Tuning a nanobody against an IS3/IS911 family transposase

A phenylalanine in a loop just past the end of a helix is the landmark of this site, next to a helical surface rich in alanine and leucine. It belongs to a bacterial transposase of the IS3/IS911 family, possibly just one domain of it, and the binder is a 121-residue nanobody. Structures and binding effects here all come from a prediction model, not from the bench.

Target sequence: MSEKQRKSFTAQFKAKVALEAIRGEKTLNEIGREFGIHPNLVGQWKREVQEHAAGLFEAKRGPKPADPLADPEKL

Starting nanobody: DVQLQESGGGSVQAGGSLTLSCTASGLSEDPLFMGWYRQAPGKERELIATILLEILPLYKDSVQGRFIITRDNTGDNTKSTVTLQMNRLKPEDTAVYYCNTQEDFGGPGTWGQGTRVTVSS

Co-folded model of the target and the binder:
């Protein structure tokens, strides 16, 4: 009764794979074989991490972490 | 639910060092990012350092080379600790420092209550 489809990947697994690609010690093909995933997906996750990191320190008005000071009683 | 406990703040003279610690407990899984924001009086809260898993530290330019972030994600997913070693402190580093965890890219995460750091000239 252990019928388990290939599951969606957790964010932690995607990050681990992407970080291996960012290290640059292995090709995308080698990483794909090691982790059992398609090399195109390895490349996609590498780019996603790099793009996220590039934007982390910009002062933007995009989505912010939840702010407890947004309590209406303090307006 | 996730609880964050920060420690290690205080007062120090310029050129000195402090180490902040933040322990997240009640985790169902390791957060994707753990990091530190700070908010100086009259300024917006800003991200200064974060670490992806325990592997890739990322720093704001103004602290690069002075601050070192590390993280311990040992096998039990219920607890994780992030540490910020702050060296060669300057008066402009004076702020309330907030620990933050994010379990996914772009989620709101969980915040600590903040710890005050004061650097005098």

Numbering runs sequentially along each chain, with no antibody scheme. That phenylalanine is the target's Phe57, met by the binder's Leu47, Leu58 and Lys60. The binder's CDR2 gathers around target Leu19, while CDR1 and CDR3 reach target Ala11, Gln12 and His52. Each round alters the reference, meaning the best design so far, and is compared with it.

Round 1 is Leu58Ile, in CDR2, where the leucine rests against the target's Ala53 and Phe57. Computed binding goes down. Isoleucine keeps Phe57 but trades Ala53 for the target's Leu56. The two side chains are equally large and oily, so the position of the branch probably matters. The starting design remains the reference.

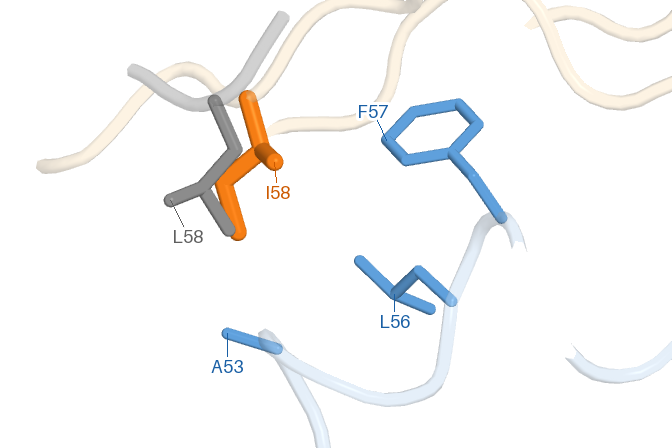
Leu58Ile beside target Ala53, Leu56 and Phe57, with the old side chain gray, the new one orange and target residues blue. These views use one predicted model apiece and draw its polar contacts as dashes; the text follows the consensus of the predictions, so the two can differ.

Round 2 tries Asp30Glu in CDR1, where the aspartate is joined to target Gln12 by a backbone hydrogen bond. The change is predicted to strengthen binding. Glutamate makes the same bond, so the contacts do not explain the gain, though a longer acidic side chain might better approach the target's positively charged Lys16. Glu30 is carried forward.

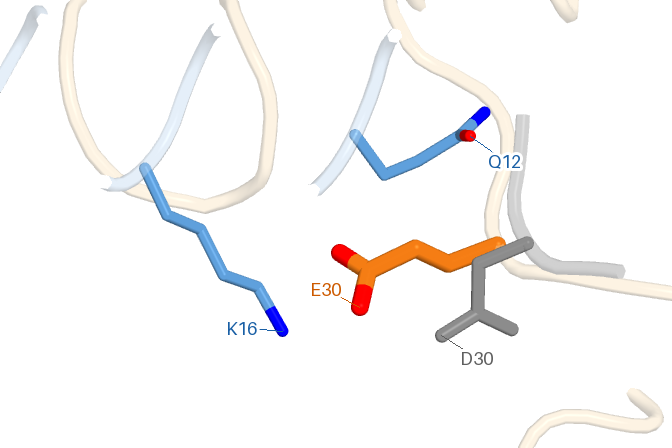
Asp30Glu with target Gln12 and Lys16.

Round 3 makes Phe33Trp, enlarging a CDR1 ring that lies against target His52. This variant is less likely to bind, by the model. Tryptophan keeps His52 and adds the target's Leu56, but the binder shifts and its Phe105 loses a contact that the reference has with target Ala11. The extra bulk seems to cost more nearby than it earns locally.

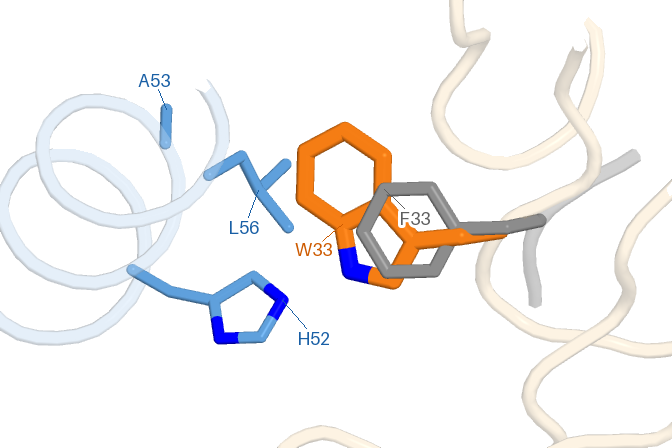
Phe33Trp with target His52, Ala53 and Leu56.

Round 4 changes the binder's own Leu56, a CDR2 residue touching target Leu19, with Leu56Ile. Computed binding drops sharply. Isoleucine still touches Leu19, yet the pose moves and the binder's Leu58 comes off target Ala53. Branching next to the backbone may reshape the loop enough to disturb its neighbors.

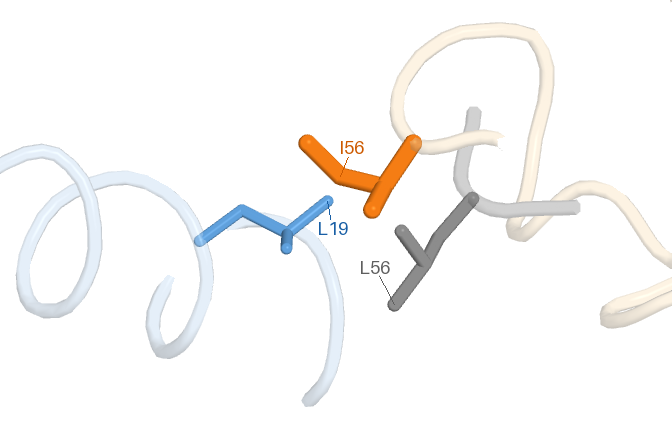
The binder's Leu56Ile with target Leu19.

Round 5 is Phe105Leu in CDR3, where the ring spans target Ala11, Val49 and His52. It is predicted to weaken binding greatly. In a shifted pose, leucine holds only His52. It is hydrophobic too, but apparently lacks the broad, flat surface needed to bridge these parts of the target.

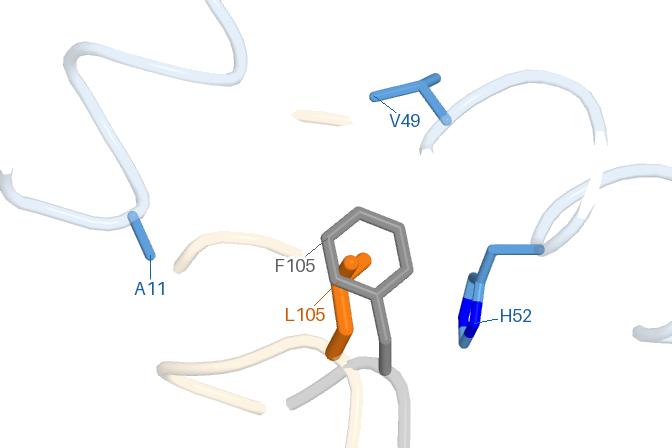
Phe105Leu with target Ala11, Val49 and His52.

Round 6 tests Leu32Tyr, at a CDR1 leucine that leans on target Ala11. By the model, the result is far less likely to bind. No reliable placement of the binder emerges, so there are no new contacts to interpret. One guess is that a large ring with a hydroxyl cannot fit so close to the helix.

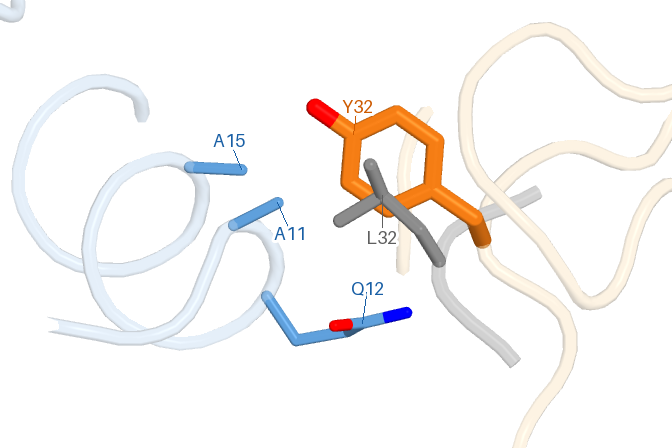
Leu32Tyr with target Ala11, Gln12 and Ala15.

Round 7 brings Glu103Phe to CDR3, where the glutamate shares a backbone hydrogen bond with target Gln12. Computed binding goes up. The pose adjusts and the bond persists, as a main-chain bond can when the side chain is replaced. No new packing accounts for the gain, although removing a charge beside the interface or steadying the loop could help. The reference now carries Asp30Glu/Glu103Phe.

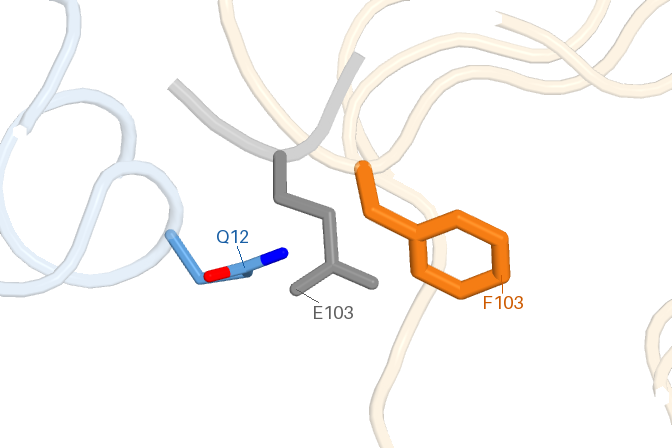
Glu103Phe with target Gln12.

Round 8 is Phe33Arg, replacing the ring on target His52 with a long, positively charged side chain. The change is predicted to weaken binding. Arginine leaves His52 for the target's Leu56, the binder moves, and its Leu52 loses target Ala15. As with tryptophan, a different shape here appears to unsettle packing elsewhere.

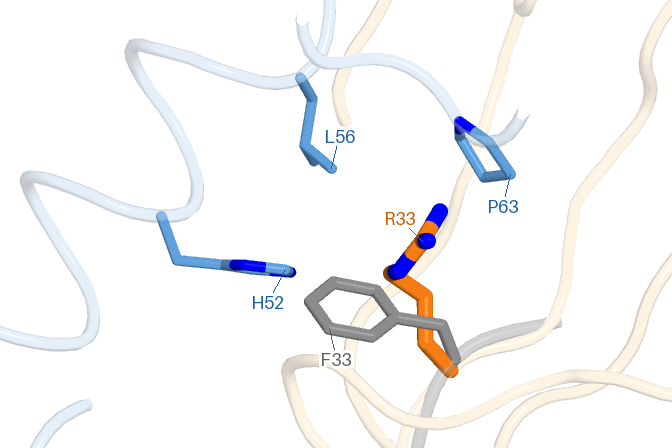
Phe33Arg with target His52, Leu56 and Pro63, the old binder superimposed on the new pose.

Round 9 tries Thr50Val at a CDR2 threonine that only grazes the target's Leu56. Computed binding falls. Valine brushes target Leu56 and Phe57 without settling on either, and in the altered pose the binder's Trp111 meets target Pro65. Swapping a hydroxyl for a methyl buys little hydrophobic contact, and it is unclear why it hurts.

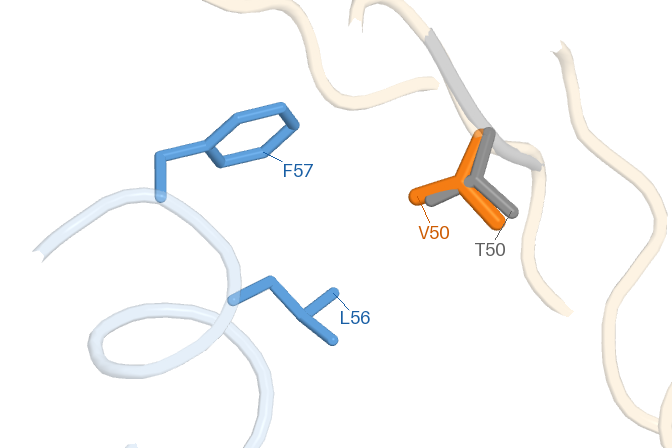
Thr50Val with target Leu56 and Phe57, the old binder superimposed on the new pose.

Round 10 makes Phe105Val, again at the ring covering target Ala11, Val49 and His52. This design is much less likely to bind, by the model. Like leucine, valine retains only His52 as the binder shifts. Both results suggest that a smaller aliphatic side chain cannot fill this space.

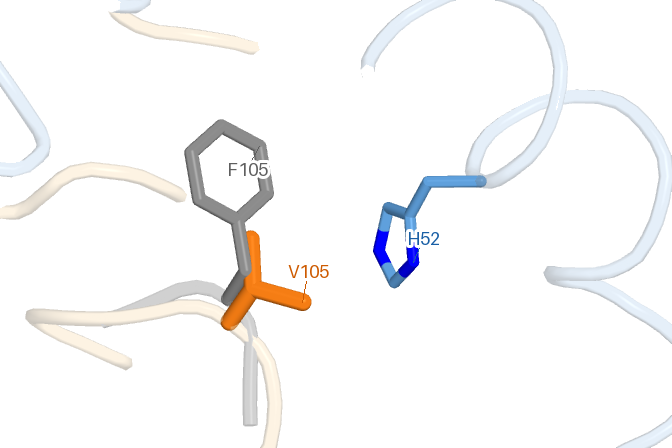
Phe105Val with target His52, the old binder superimposed on the new pose.

Round 11 is Leu52Val, shortening a CDR2 side chain that sits on target Ala15 and Leu19. The model predicts weaker binding. Valine keeps Leu19 but misses Ala15, and the binder's Leu58 slips off target Ala53. The shifted binder does gain contacts: its Phe33 meets target Leu56, its Tyr37 meets target Gly62, and its Arg45 forms a hydrogen bond between backbones with target Arg61. These apparently fail to repay the lost packing on the helices.

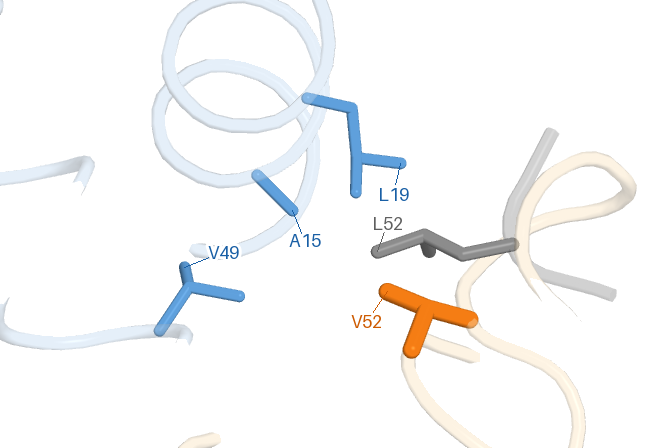
Leu52Val with target Ala15, Leu19 and Val49.

Round 12 tests Asp104Tyr in CDR3, where the aspartate has only a glancing contact with target Ala11. Computed binding goes down steeply. Tyrosine lies against Ala70, Asp71 and Pro72 near the target's C-terminus, and as the pose moves the binder's Phe105 exchanges target Ala11 for Leu75. That end of the chain may be a poor substitute for the helical site. A residue with little direct contact can evidently still matter, perhaps by positioning its neighbor.

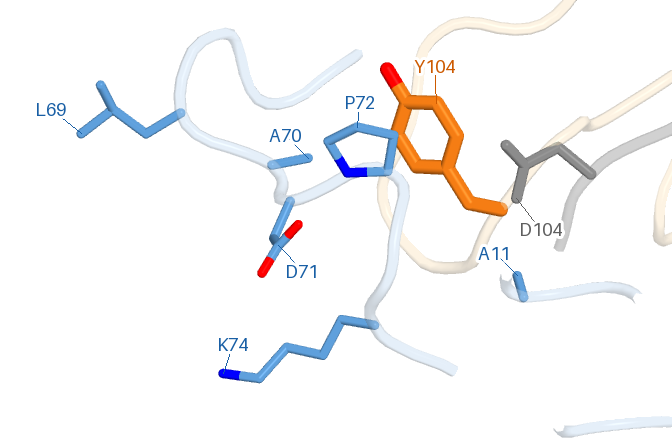
Asp104Tyr with target Ala11, Leu69, Ala70, Asp71, Pro72 and Lys74.

Round 13 puts a small polar residue in place of the ring on target His52, with Phe33Thr. It is predicted to weaken binding. The pose shifts and threonine finds no consistent partner. With larger, charged and smaller replacements all faring worse, phenylalanine seems the best fit among those tried, covering His52 without displacing other contacts.

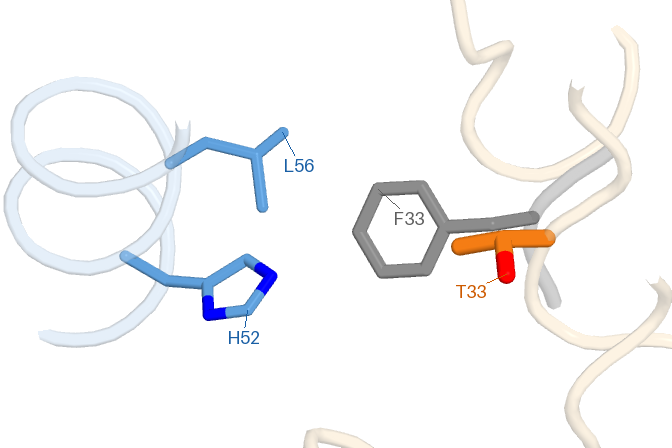
Phe33Thr with target His52 and Leu56.

Round 14 is Leu53Tyr, at a CDR2 leucine nestled among target Gln12, Ala15, Lys16 and Leu19. By the model, binding becomes far less likely. Tyrosine keeps the others but loses Leu19. The binder moves, its Glu30 gives up the hydrogen bond to target Gln12, and its Leu52 leaves target Ala15. The rigid ring is probably too bulky for this seat on the helix.

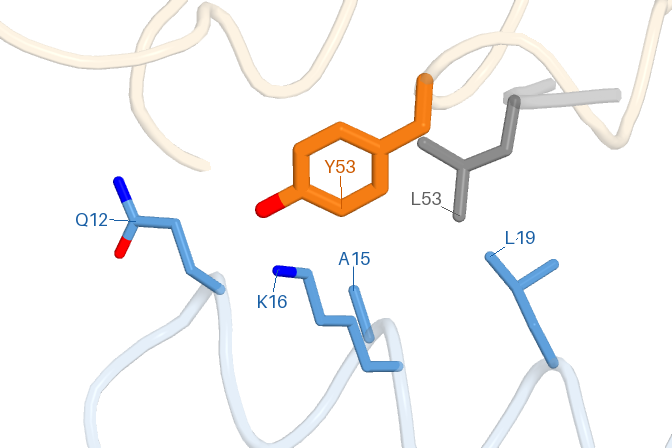
Leu53Tyr with target Gln12, Ala15, Lys16 and Leu19.

Round 15 applies Ile55Gly, removing another CDR2 side chain that touches target Leu19. Computed binding falls a long way. Glycine hardly reaches Leu19, and the binder adopts a different pose altogether. Lost hydrophobic surface and a more flexible loop could both contribute, and this variant cannot separate them.

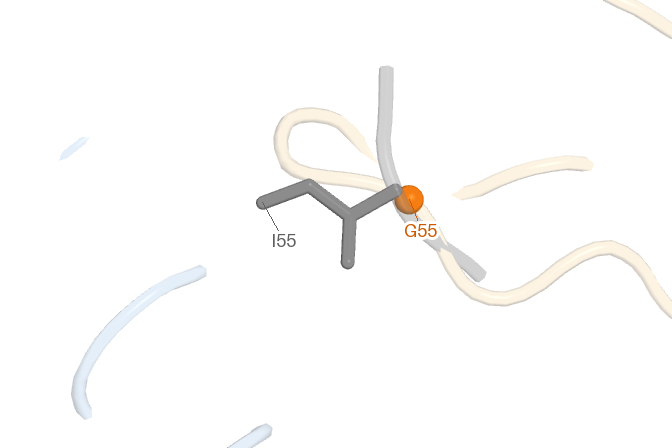
Ile55Gly, with the old binder superimposed on the new pose and no target residue near enough to draw.

Round 16 tries Leu58Gln, at the leucine on target Ala53 and Phe57. The variant is less likely to bind, by the model. In a shifted pose, glutamine loses both partners and touches the target's Leu56. An amide is a poor match for this oily patch, but isoleucine also lost Ala53, so the position likely needs leucine's shape as well as its hydrophobicity.

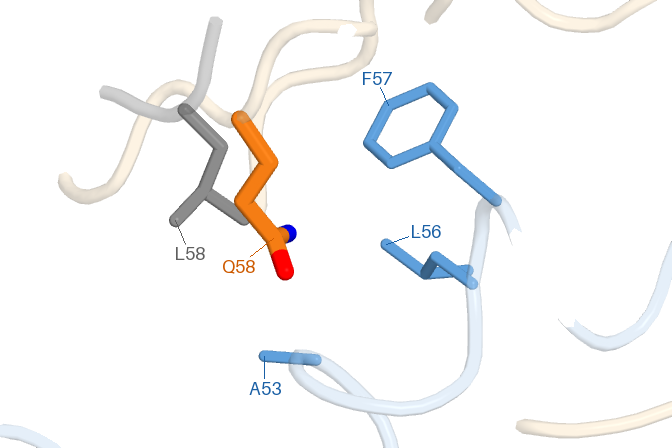
Leu58Gln with target Ala53, Leu56 and Phe57.

Round 17 is Leu53Phe, again at the leucine among target Gln12, Ala15, Lys16 and Leu19. It is predicted to weaken binding severely. Phenylalanine retains only Ala15 and Lys16. As the binder shifts, its Leu32 picks up target Gln12 and Ala15, and its Phe105 picks up Ala15. However, its Leu52 loses Ala15, its Leu58 loses target Ala53, and its Phe103 loses the hydrogen bond to Gln12. Since tyrosine also fares badly, the ring itself is the likely problem, with or without a hydroxyl.

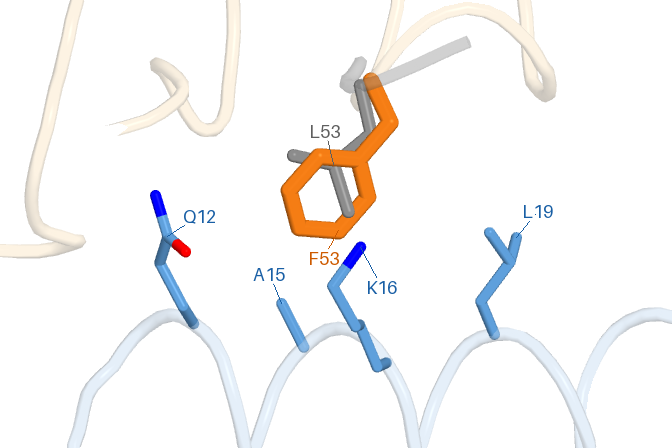
Leu53Phe with target Gln12, Ala15, Lys16 and Leu19.

The best design overall is Asp30Glu/Glu103Phe, which the model finds far more likely to bind than the starting nanobody. Its interface is confidently predicted and includes a salt bridge from the binder's Glu30 to target Lys16.

Final sequence: DVQLQESGGGSVQAGGSLTLSCTASGLSEEPLFMGWYRQAPGKERELIATILLEILPLYKDSVQGRFIITRDNTGDNTKSTVTLQMNRLKPEDTAVYYCNTQFDFGGPGTWGQGTRVTVSS

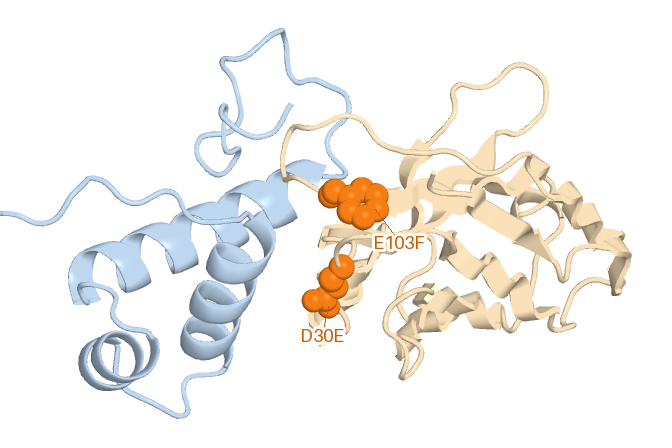
The final complex, with the target pale blue, the binder pale orange and the side chains that differ from the start as orange spheres.

For this target, the predictions favor closely fitted hydrophobic side chains. On the binder, that means leucines at 52, 53 and 56 and isoleucine at 55 around target Ala15 and Leu19, with Leu32 on target Ala11. Phe33 suits target His52, and Phe105 supplies the breadth to span Ala11, Val49 and His52. Target Ala53 and Phe57 are best served by leucine at binder position 58, with the untested Leu47 and Lys60 also touching Phe57. Near target Gln12 and Lys16, the model prefers glutamate at 30 and phenylalanine at 103, with their backbone hydrogen bonds to Gln12 intact.

The predictions argue against rings at binder positions 32, 53 and 104, smaller side chains at 33, 52, 55 and 105, and tryptophan or arginine at 33. Even mild swaps, such as isoleucine at 56 or 58 or valine at 50, lower computed binding. New contacts deserve suspicion when they come at the cost of the existing packing on the target's helices.